Reading the interface between a minibinder and the protease Prp

The starting design is a 76-residue minibinder that lays its first helix across the ribosomal processing cysteine protease Prp, with support from the following loop and second helix.

Target sequence: MIKVTVFRNDNGICKGFQCMGHAGYAGFGQDIVCAAVSVLVVNTINSIEEFTDDAIACEVKEENGDVKLEFTADISNESRLLVESMLLGLRGVEQEYGKDFIVIED

Starting binder sequence: SERAERKARLISMLGEDMSRIMPEYASEGILAFLEGGLAYFEEARRSDDPAVREAAAEAARKLRPRIEEIRRRLAQ

This is the structural model for those sequences.
Amino acid sequence: MIKVTVFRNDNGICKGFQCMGHAGYAGFGQDIVCAAVSVLVVNTINSIEEFTDDAIACEVKEENGDVKLEFTADISNESRLLVESMLLGLRGVEQEYGKDFIVIED
Amino acid sequence: SERAERKARLISMLGEDMSRIMPEYASEGILAFLEGGLAYFEEARRSDDPAVREAAAEAARKLRPRIEEIRRRLAQ
């Protein structure tokens, strides 16, 4: 099971997120969910770095596939949209496969 | 650089996850998904950064036999 945790400030703006349990097990459907989550997460981080100047701290732990991203300064409107787009995709995956595969804690 | 090293790690993570998709799921949709991943890795092999190139080459090398197995199953 993959767990995505969203960190929001008092205004409801996503200040960061963490994806854990991603280096999952070869169970029925779990490998597909892991790959889909990885694409969504990686594309979002790459897009933030490519299209914005926002300051981020991003940790990738290859040994277990954990990824954590935090905005360390002001958060642009573009980054806010990119993160919400990622969450839209992740919620779609959660709805399709169920909470045995992915849980989003927002 | 730190940015390039982070990108290389993300590429490695993505390559591992895509390469773990079981061939028993062979479908045109899964094949198209994996072929898109391979194209991404092949483009990343053109990076100016050696860590990114190396990670992308490894991801592509791992993914290609999985794609060939799925193609073979779909041809049956």

All structures and binding changes here come from a prediction model, and none is measured.

Early in helix 1, binder R3 hydrogen bonds to the backbone of target E49, and binder R6 forms a salt bridge with its side chain. Binder R9, L10, M13 and L14 then cover a largely nonpolar stretch that includes target V39, V42, I45, V60 and V67, and binder D17 hydrogen bonds to target H22 and S38. The binder's loop meets target F28, D31, I32 and A35. From helix 2, binder F33 rests on target A35 and V39, and binder Y40 hydrogen bonds to target N46.

Every substitution is in the binder. Each mutant is built from, and compared with, the best design so far, called the baseline.

Against the target, R9Y/M13S/L14K/I21W is predicted to perform worse than the baseline. The mutant cannot be placed reliably, so its contacts are unknown. Serine shortens a side chain that lay against target G65 and V67, and lysine puts a charge where leucine met target S38 and V39. Either could hurt, but so could the new aromatic rings.

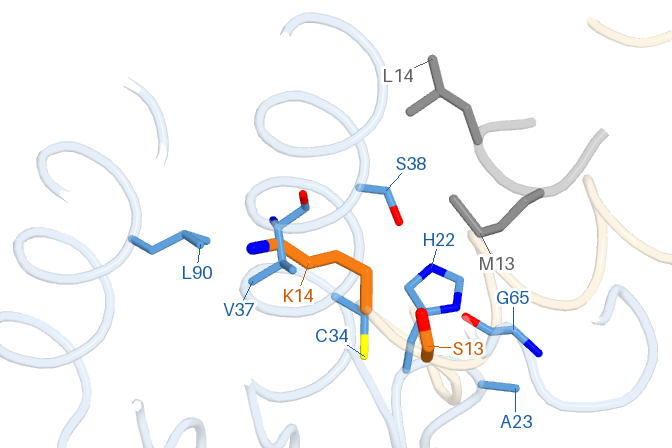
L14K and M13S, laid onto the earlier design's pose, with old side chains gray, new ones orange, and target residues including H22, S38 and G65 blue. In every panel, a dashed line is a polar contact in that particular model; some don't hold up in repeat predictions, and the text doesn't count them.

Per the model, binding moves downward after M13Q/L14I/I21V/F33Y, again without a dependable pose. The changes look mild, yet glutamine and tyrosine add polar groups beside target valines, isoleucine moves a branch toward the backbone, and valine shortens the reach to target A35. Their effects cannot be separated.

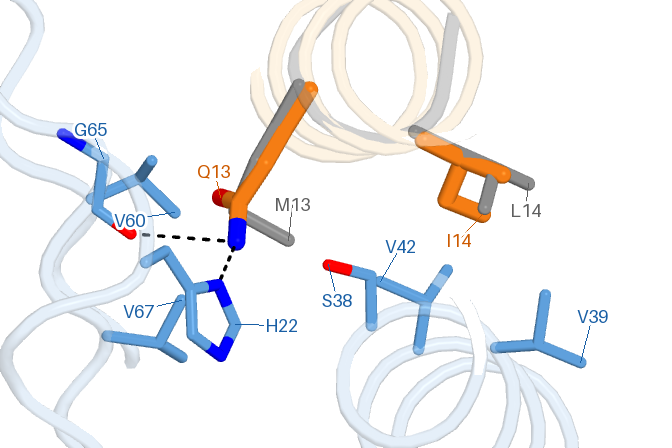
M13Q and L14I among target S38, V39, V42, G65 and V67.

According to the prediction, R3N/R20V/Y25W/I30F binds worse than the baseline, and its placement is uncertain. Binder R20 and I30 only graze the target in the baseline. The more obvious risks are losing the bond from binder R3 to target E49 and disturbing the fit of binder Y25 against target F28, D31 and I32, along with its bond to the target G29 backbone.

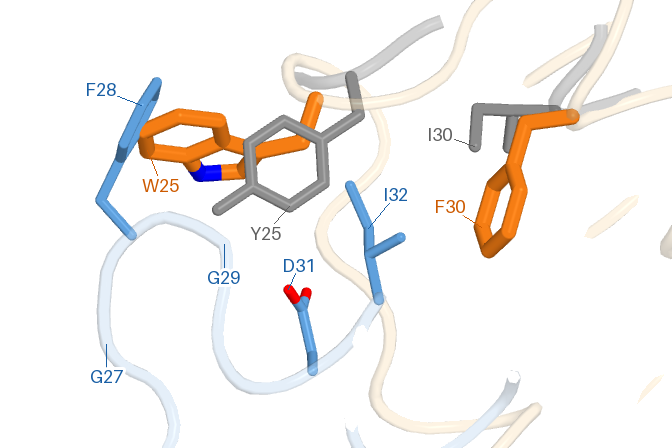
Y25W and I30F, laid onto the earlier design's pose, beside target F28, G29, D31 and I32.

For R6V/L14F, computed affinity is lower than the baseline's. Valine cannot reproduce the salt bridge to target E49, and phenylalanine may be too bulky beside target S38 and V39. With no trustworthy complex to inspect, both explanations remain inferences.

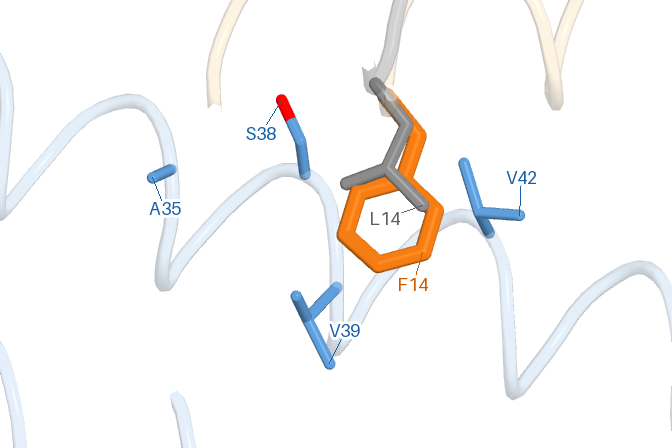
L14F with target A35, S38, V39 and V42.

The predicted effect of F33W on binding is unfavorable. Here the cause is a single substitution, although the model settles on no clear arrangement. The larger indole plausibly fits poorly where the phenyl ring lay against target A35 and V39.

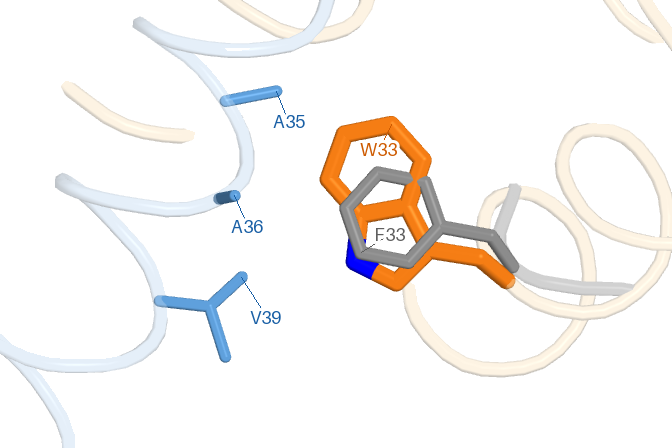
F33W, laid onto the earlier design's pose, near target A35, A36 and V39.

R6Y/I21S performs worse than the baseline in the model and has no reliable pose. Tyrosine removes the positive charge paired with target E49, while serine removes most of the nonpolar side chain that covered target A35. The interface may therefore be weakened at well-separated points.

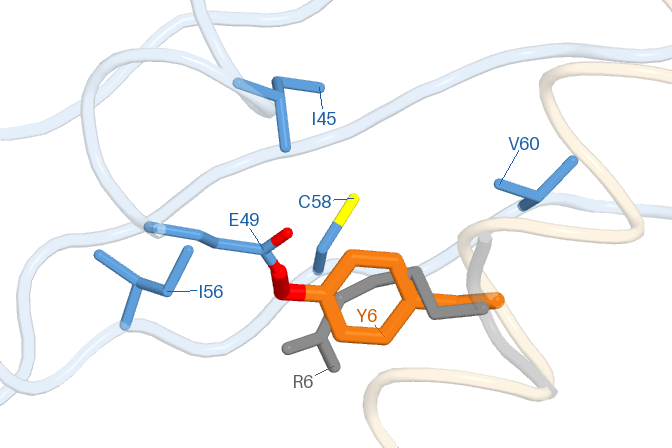
R6Y alongside target I45, E49, C58 and V60.

Modelled binding falls after R9K/D17F, and the complex is poorly defined. Lysine preserves the charge at position 9, making D17F the more drastic change: a phenyl ring cannot replace aspartate's hydrogen bonds to target H22 and S38. The starting design remains the baseline.

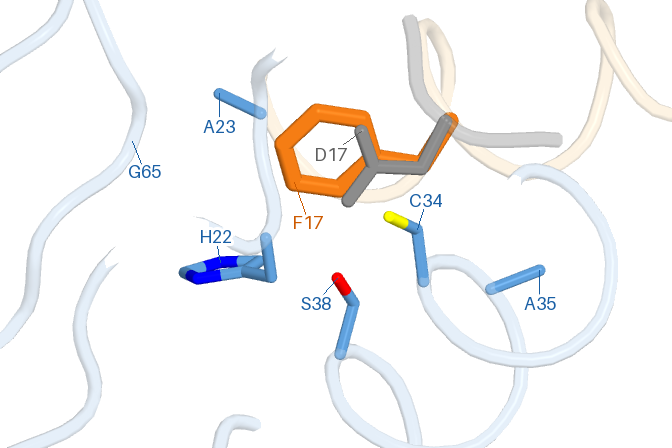
D17F with target H22, C34, A35 and S38.

E16K is predicted to bind better than the baseline. The glutamate has no consistent target contact, whereas the lysine brushes target E62 and E63. So light a touch suggests an electrostatic explanation, since reversing the charge near an acidic loop can turn repulsion into attraction without tight packing. E16K is carried forward.

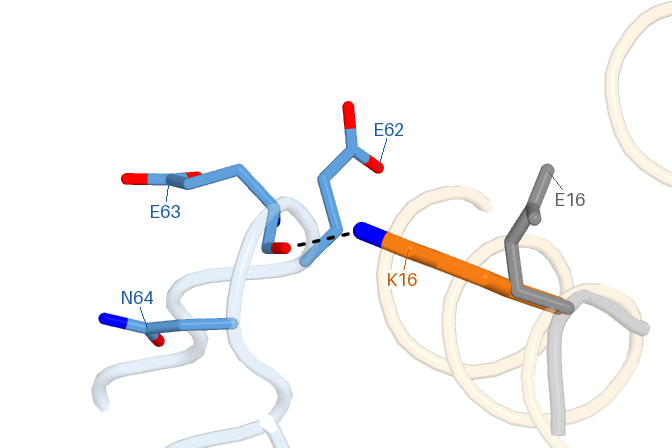
E16K beside target E62, E63 and N64.

For R20H/Y25H, expected affinity is higher than the baseline's. Position 20 skims target D31 both before and after. Binder Y25, which in this baseline rests only on target F28, gives way to a histidine that also meets target I32 and hydrogen bonds to target D31. A compact ring that can donate a hydrogen bond seems suited to this mixed nonpolar and acidic patch, though its contribution is not isolated. Both substitutions are kept.

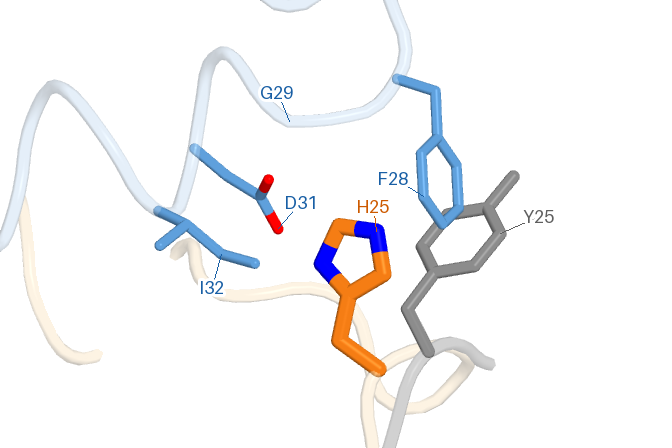
Y25H with target F28, G29, D31 and I32.

The computed effect of L10A/K16M is strongly unfavorable. Binder L10 spans target V42, I45 and V60, but alanine reaches only V42. Methionine gives up both the positive charge and the hydrogen bond that binder K16 makes in this baseline to the target E63 backbone. Elsewhere, binder R3 loses a salt bridge to target E49, binder R9 leaves target V60, and binder H25 leaves target I32, suggesting a general loosening.

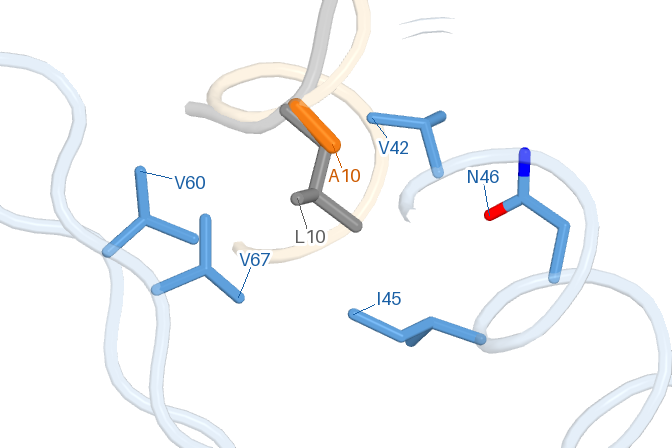
L10A facing target V42, I45, V60 and V67.

Against the target, S12N/M18L is predicted to outperform the baseline. Asparagine keeps serine's contact with target E62 and adds a hydrogen bond, as its longer, amide-bearing side chain allows. Leucine lightly touches target A35 and V39, where methionine grazed only A35, and binder I21 gains contact with target I32. The bond, the adjusted packing or both may help, and the pair joins the baseline.

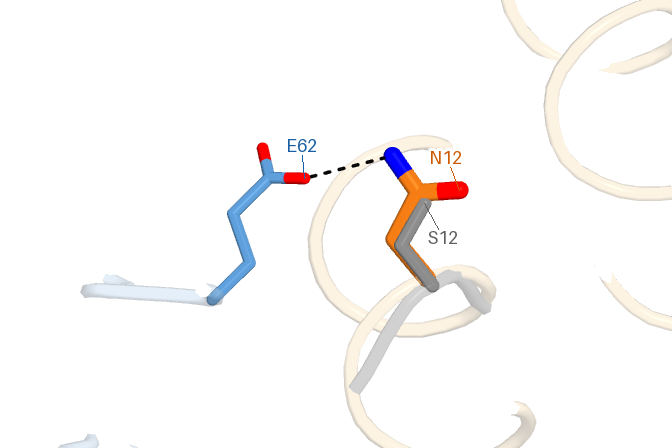
S12N next to target E62.

Per the model, binding drops sharply after L14I/E24K, and no credible pose emerges. Binder L14 sits against target S38, V39 and V42 in the baseline, while binder E24 hardly reaches target F28. Suspicion thus falls on isoleucine, which matches leucine in size but differs in shape and favors helices less. The charge reversal could also contribute.

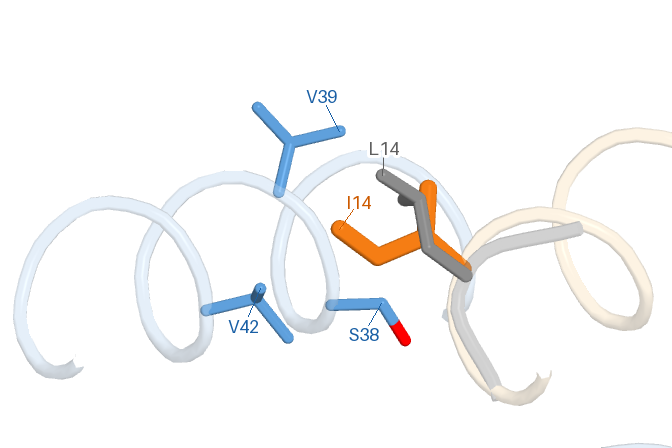
L14I against target S38, V39 and V42.

According to the prediction, L10F/H20F binds far worse than the baseline. Locally, contact increases: binder F10 adds target V67 to leucine's partners, binder F20 lies more fully against target D31, and binder R6 reaches target V60. However, packing is lost between binder M22 and target D31, binder H25 and target I32, and binder F33 and target A35. The larger rings may gain their own contacts by displacing the rest of the binder.

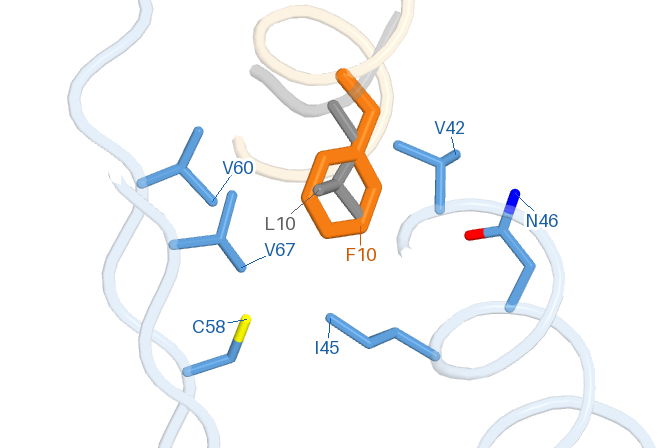
L10F among target V42, I45, V60 and V67.

For R9K/M13I/M22E/F33Q, predicted affinity is higher than the baseline's. Lysine retains arginine's contacts with target V60 and E62. Isoleucine keeps target G65 and trades target V67 for V60 and E62. Glutamate loses methionine's packing against target F28 and D31 but preserves the hydrogen bond to D31, which comes from the binder's backbone. Glutamine leaves target A35 and V39 without finding a steady partner.

Meanwhile, binder L18 settles onto target A35, and binder I21 and H25 onto target D31, although binder N12 loses its packing against target E62. This may reflect a better seating of the loop, but no single substitution can claim it. All four are carried forward, showing that a ring at position 33 is dispensable in this setting.

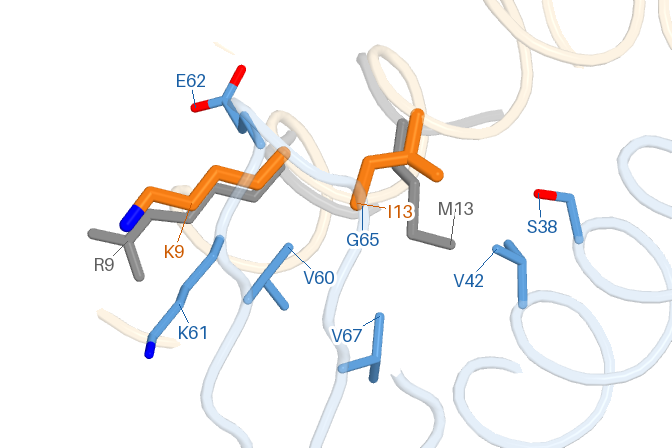
M13I and R9K with target V60, E62, G65 and V67.

The modelled effect of R6H on binding is essentially neutral. Histidine stays against target C58 and replaces the salt bridge to target E49 with a hydrogen bond and close packing. The exchange appears roughly even, so a full positive charge may be unnecessary here. The baseline keeps R6.

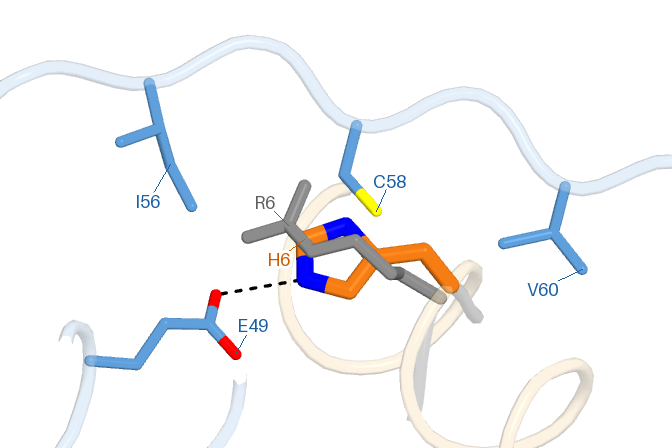
R6H beside target E49, I56, C58 and V60.

K9R/H25N is predicted to perform worse than the baseline. Arginine keeps lysine's contacts and adds a salt bridge to target E62, against which binder N12 also packs again. Asparagine preserves the hydrogen bond to target D31 but loses histidine's packing against target F28 and D31. The likeliest reading is that the ring matters more than the added salt bridge.

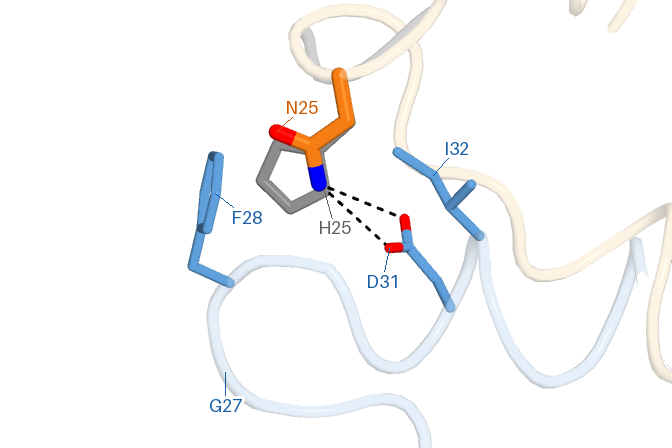
H25N near target G27, F28, D31 and I32.

Computed binding moves steeply downward after R3H/L14Y/L18V/I21D, leaving the pose unresolved. Aspartate brings a negative charge to where binder I21 lay against target D31, I32 and A35, inviting repulsion. Tyrosine may crowd target S38, V39 and V42, while the shorter side chains at binder positions 3 and 18 may fall short of target E49 and A35.

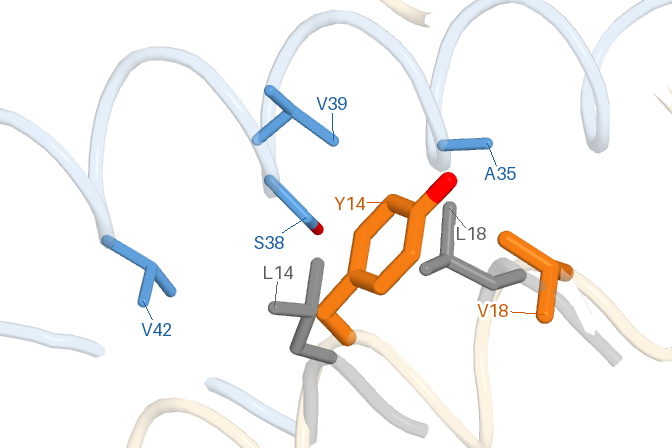
L14Y and L18V with target A35, S38, V39 and V42.

R6M/I13V/L14F/I21R is expected to bind far worse than the baseline, and it too cannot be positioned with confidence. Methionine forfeits the salt bridge to target E49, and valine offers less surface to target V60, E62 and G65. Once more, a ring at binder position 14 accompanies a charge at position 21, so the blame cannot be divided.

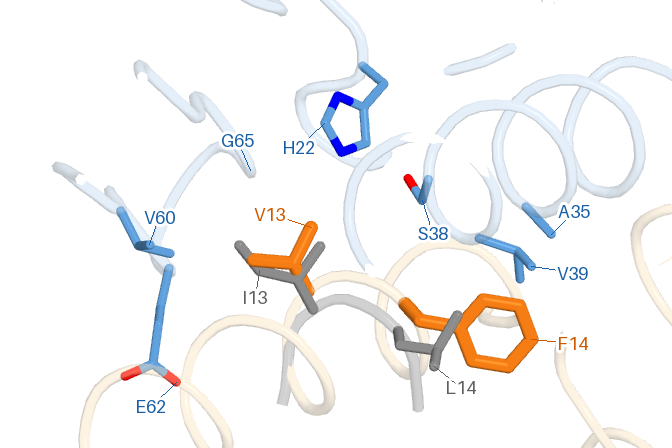
I13V and L14F among target S38, V39, V60, E62 and G65.

The best design overall is therefore the baseline carrying R9K/S12N/M13I/E16K/M18L/R20H/M22E/Y25H/F33Q. It is predicted to bind far better than the start, and its interface is modelled with confidence. In this complex, binder K16 and H20 rest against the target's Y25, binder D17 hydrogen bonds to that same tyrosine, and binder I30 meets target I32.

Final binder sequence: SERAERKAKLINILGKDLSHIEPEHASEGILAQLEGGLAYFEEARRSDDPAVREAAAEAARKLRPRIEEIRRRLAQ

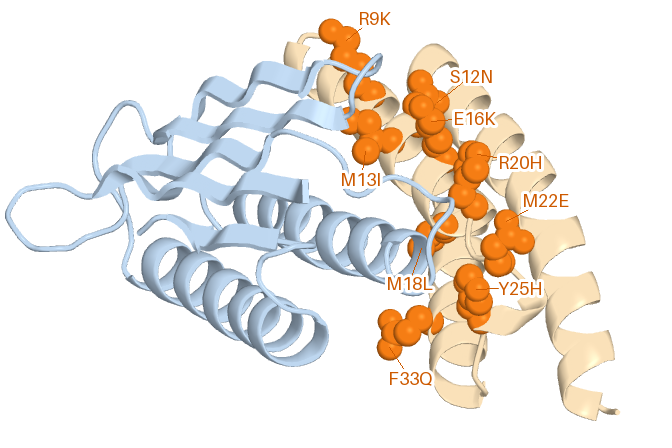
The whole final complex, with the target pale blue, the binder pale orange, and side chains that differ from the start as orange spheres.

The predictions favor a helix that presents medium-sized aliphatic side chains to Prp: binder L10 against target V42, I45 and V60, binder I13 beside target V60 and G65, and binder L14 against target S38, V39 and V42. Binder L18 and I21 extend this surface toward target A35 and I32. Around it, they favor matched polar groups: a hydrogen bond donor such as arginine or histidine at binder position 6 for target E49, asparagine at 12 for target E62, lysine rather than glutamate at 16, and aspartate at 17 for target H22, Y25 and S38. At binder position 25, histidine offers both a ring for target F28 and a hydrogen bond for target D31. Binder R3 and Y40 supply further bonds to target E49 and N46, though Y40 is never varied.

The predictions argue against tryptophan at binder position 33. On evidence from combined substitutions only, they also discourage shrinking or enlarging L10, replacing L14 or I21, putting a nonpolar ring in place of D17, and giving up the ring at position 25. In the model, this target favors closely fitting aliphatic side chains and well-placed polar partners over added aromatic bulk.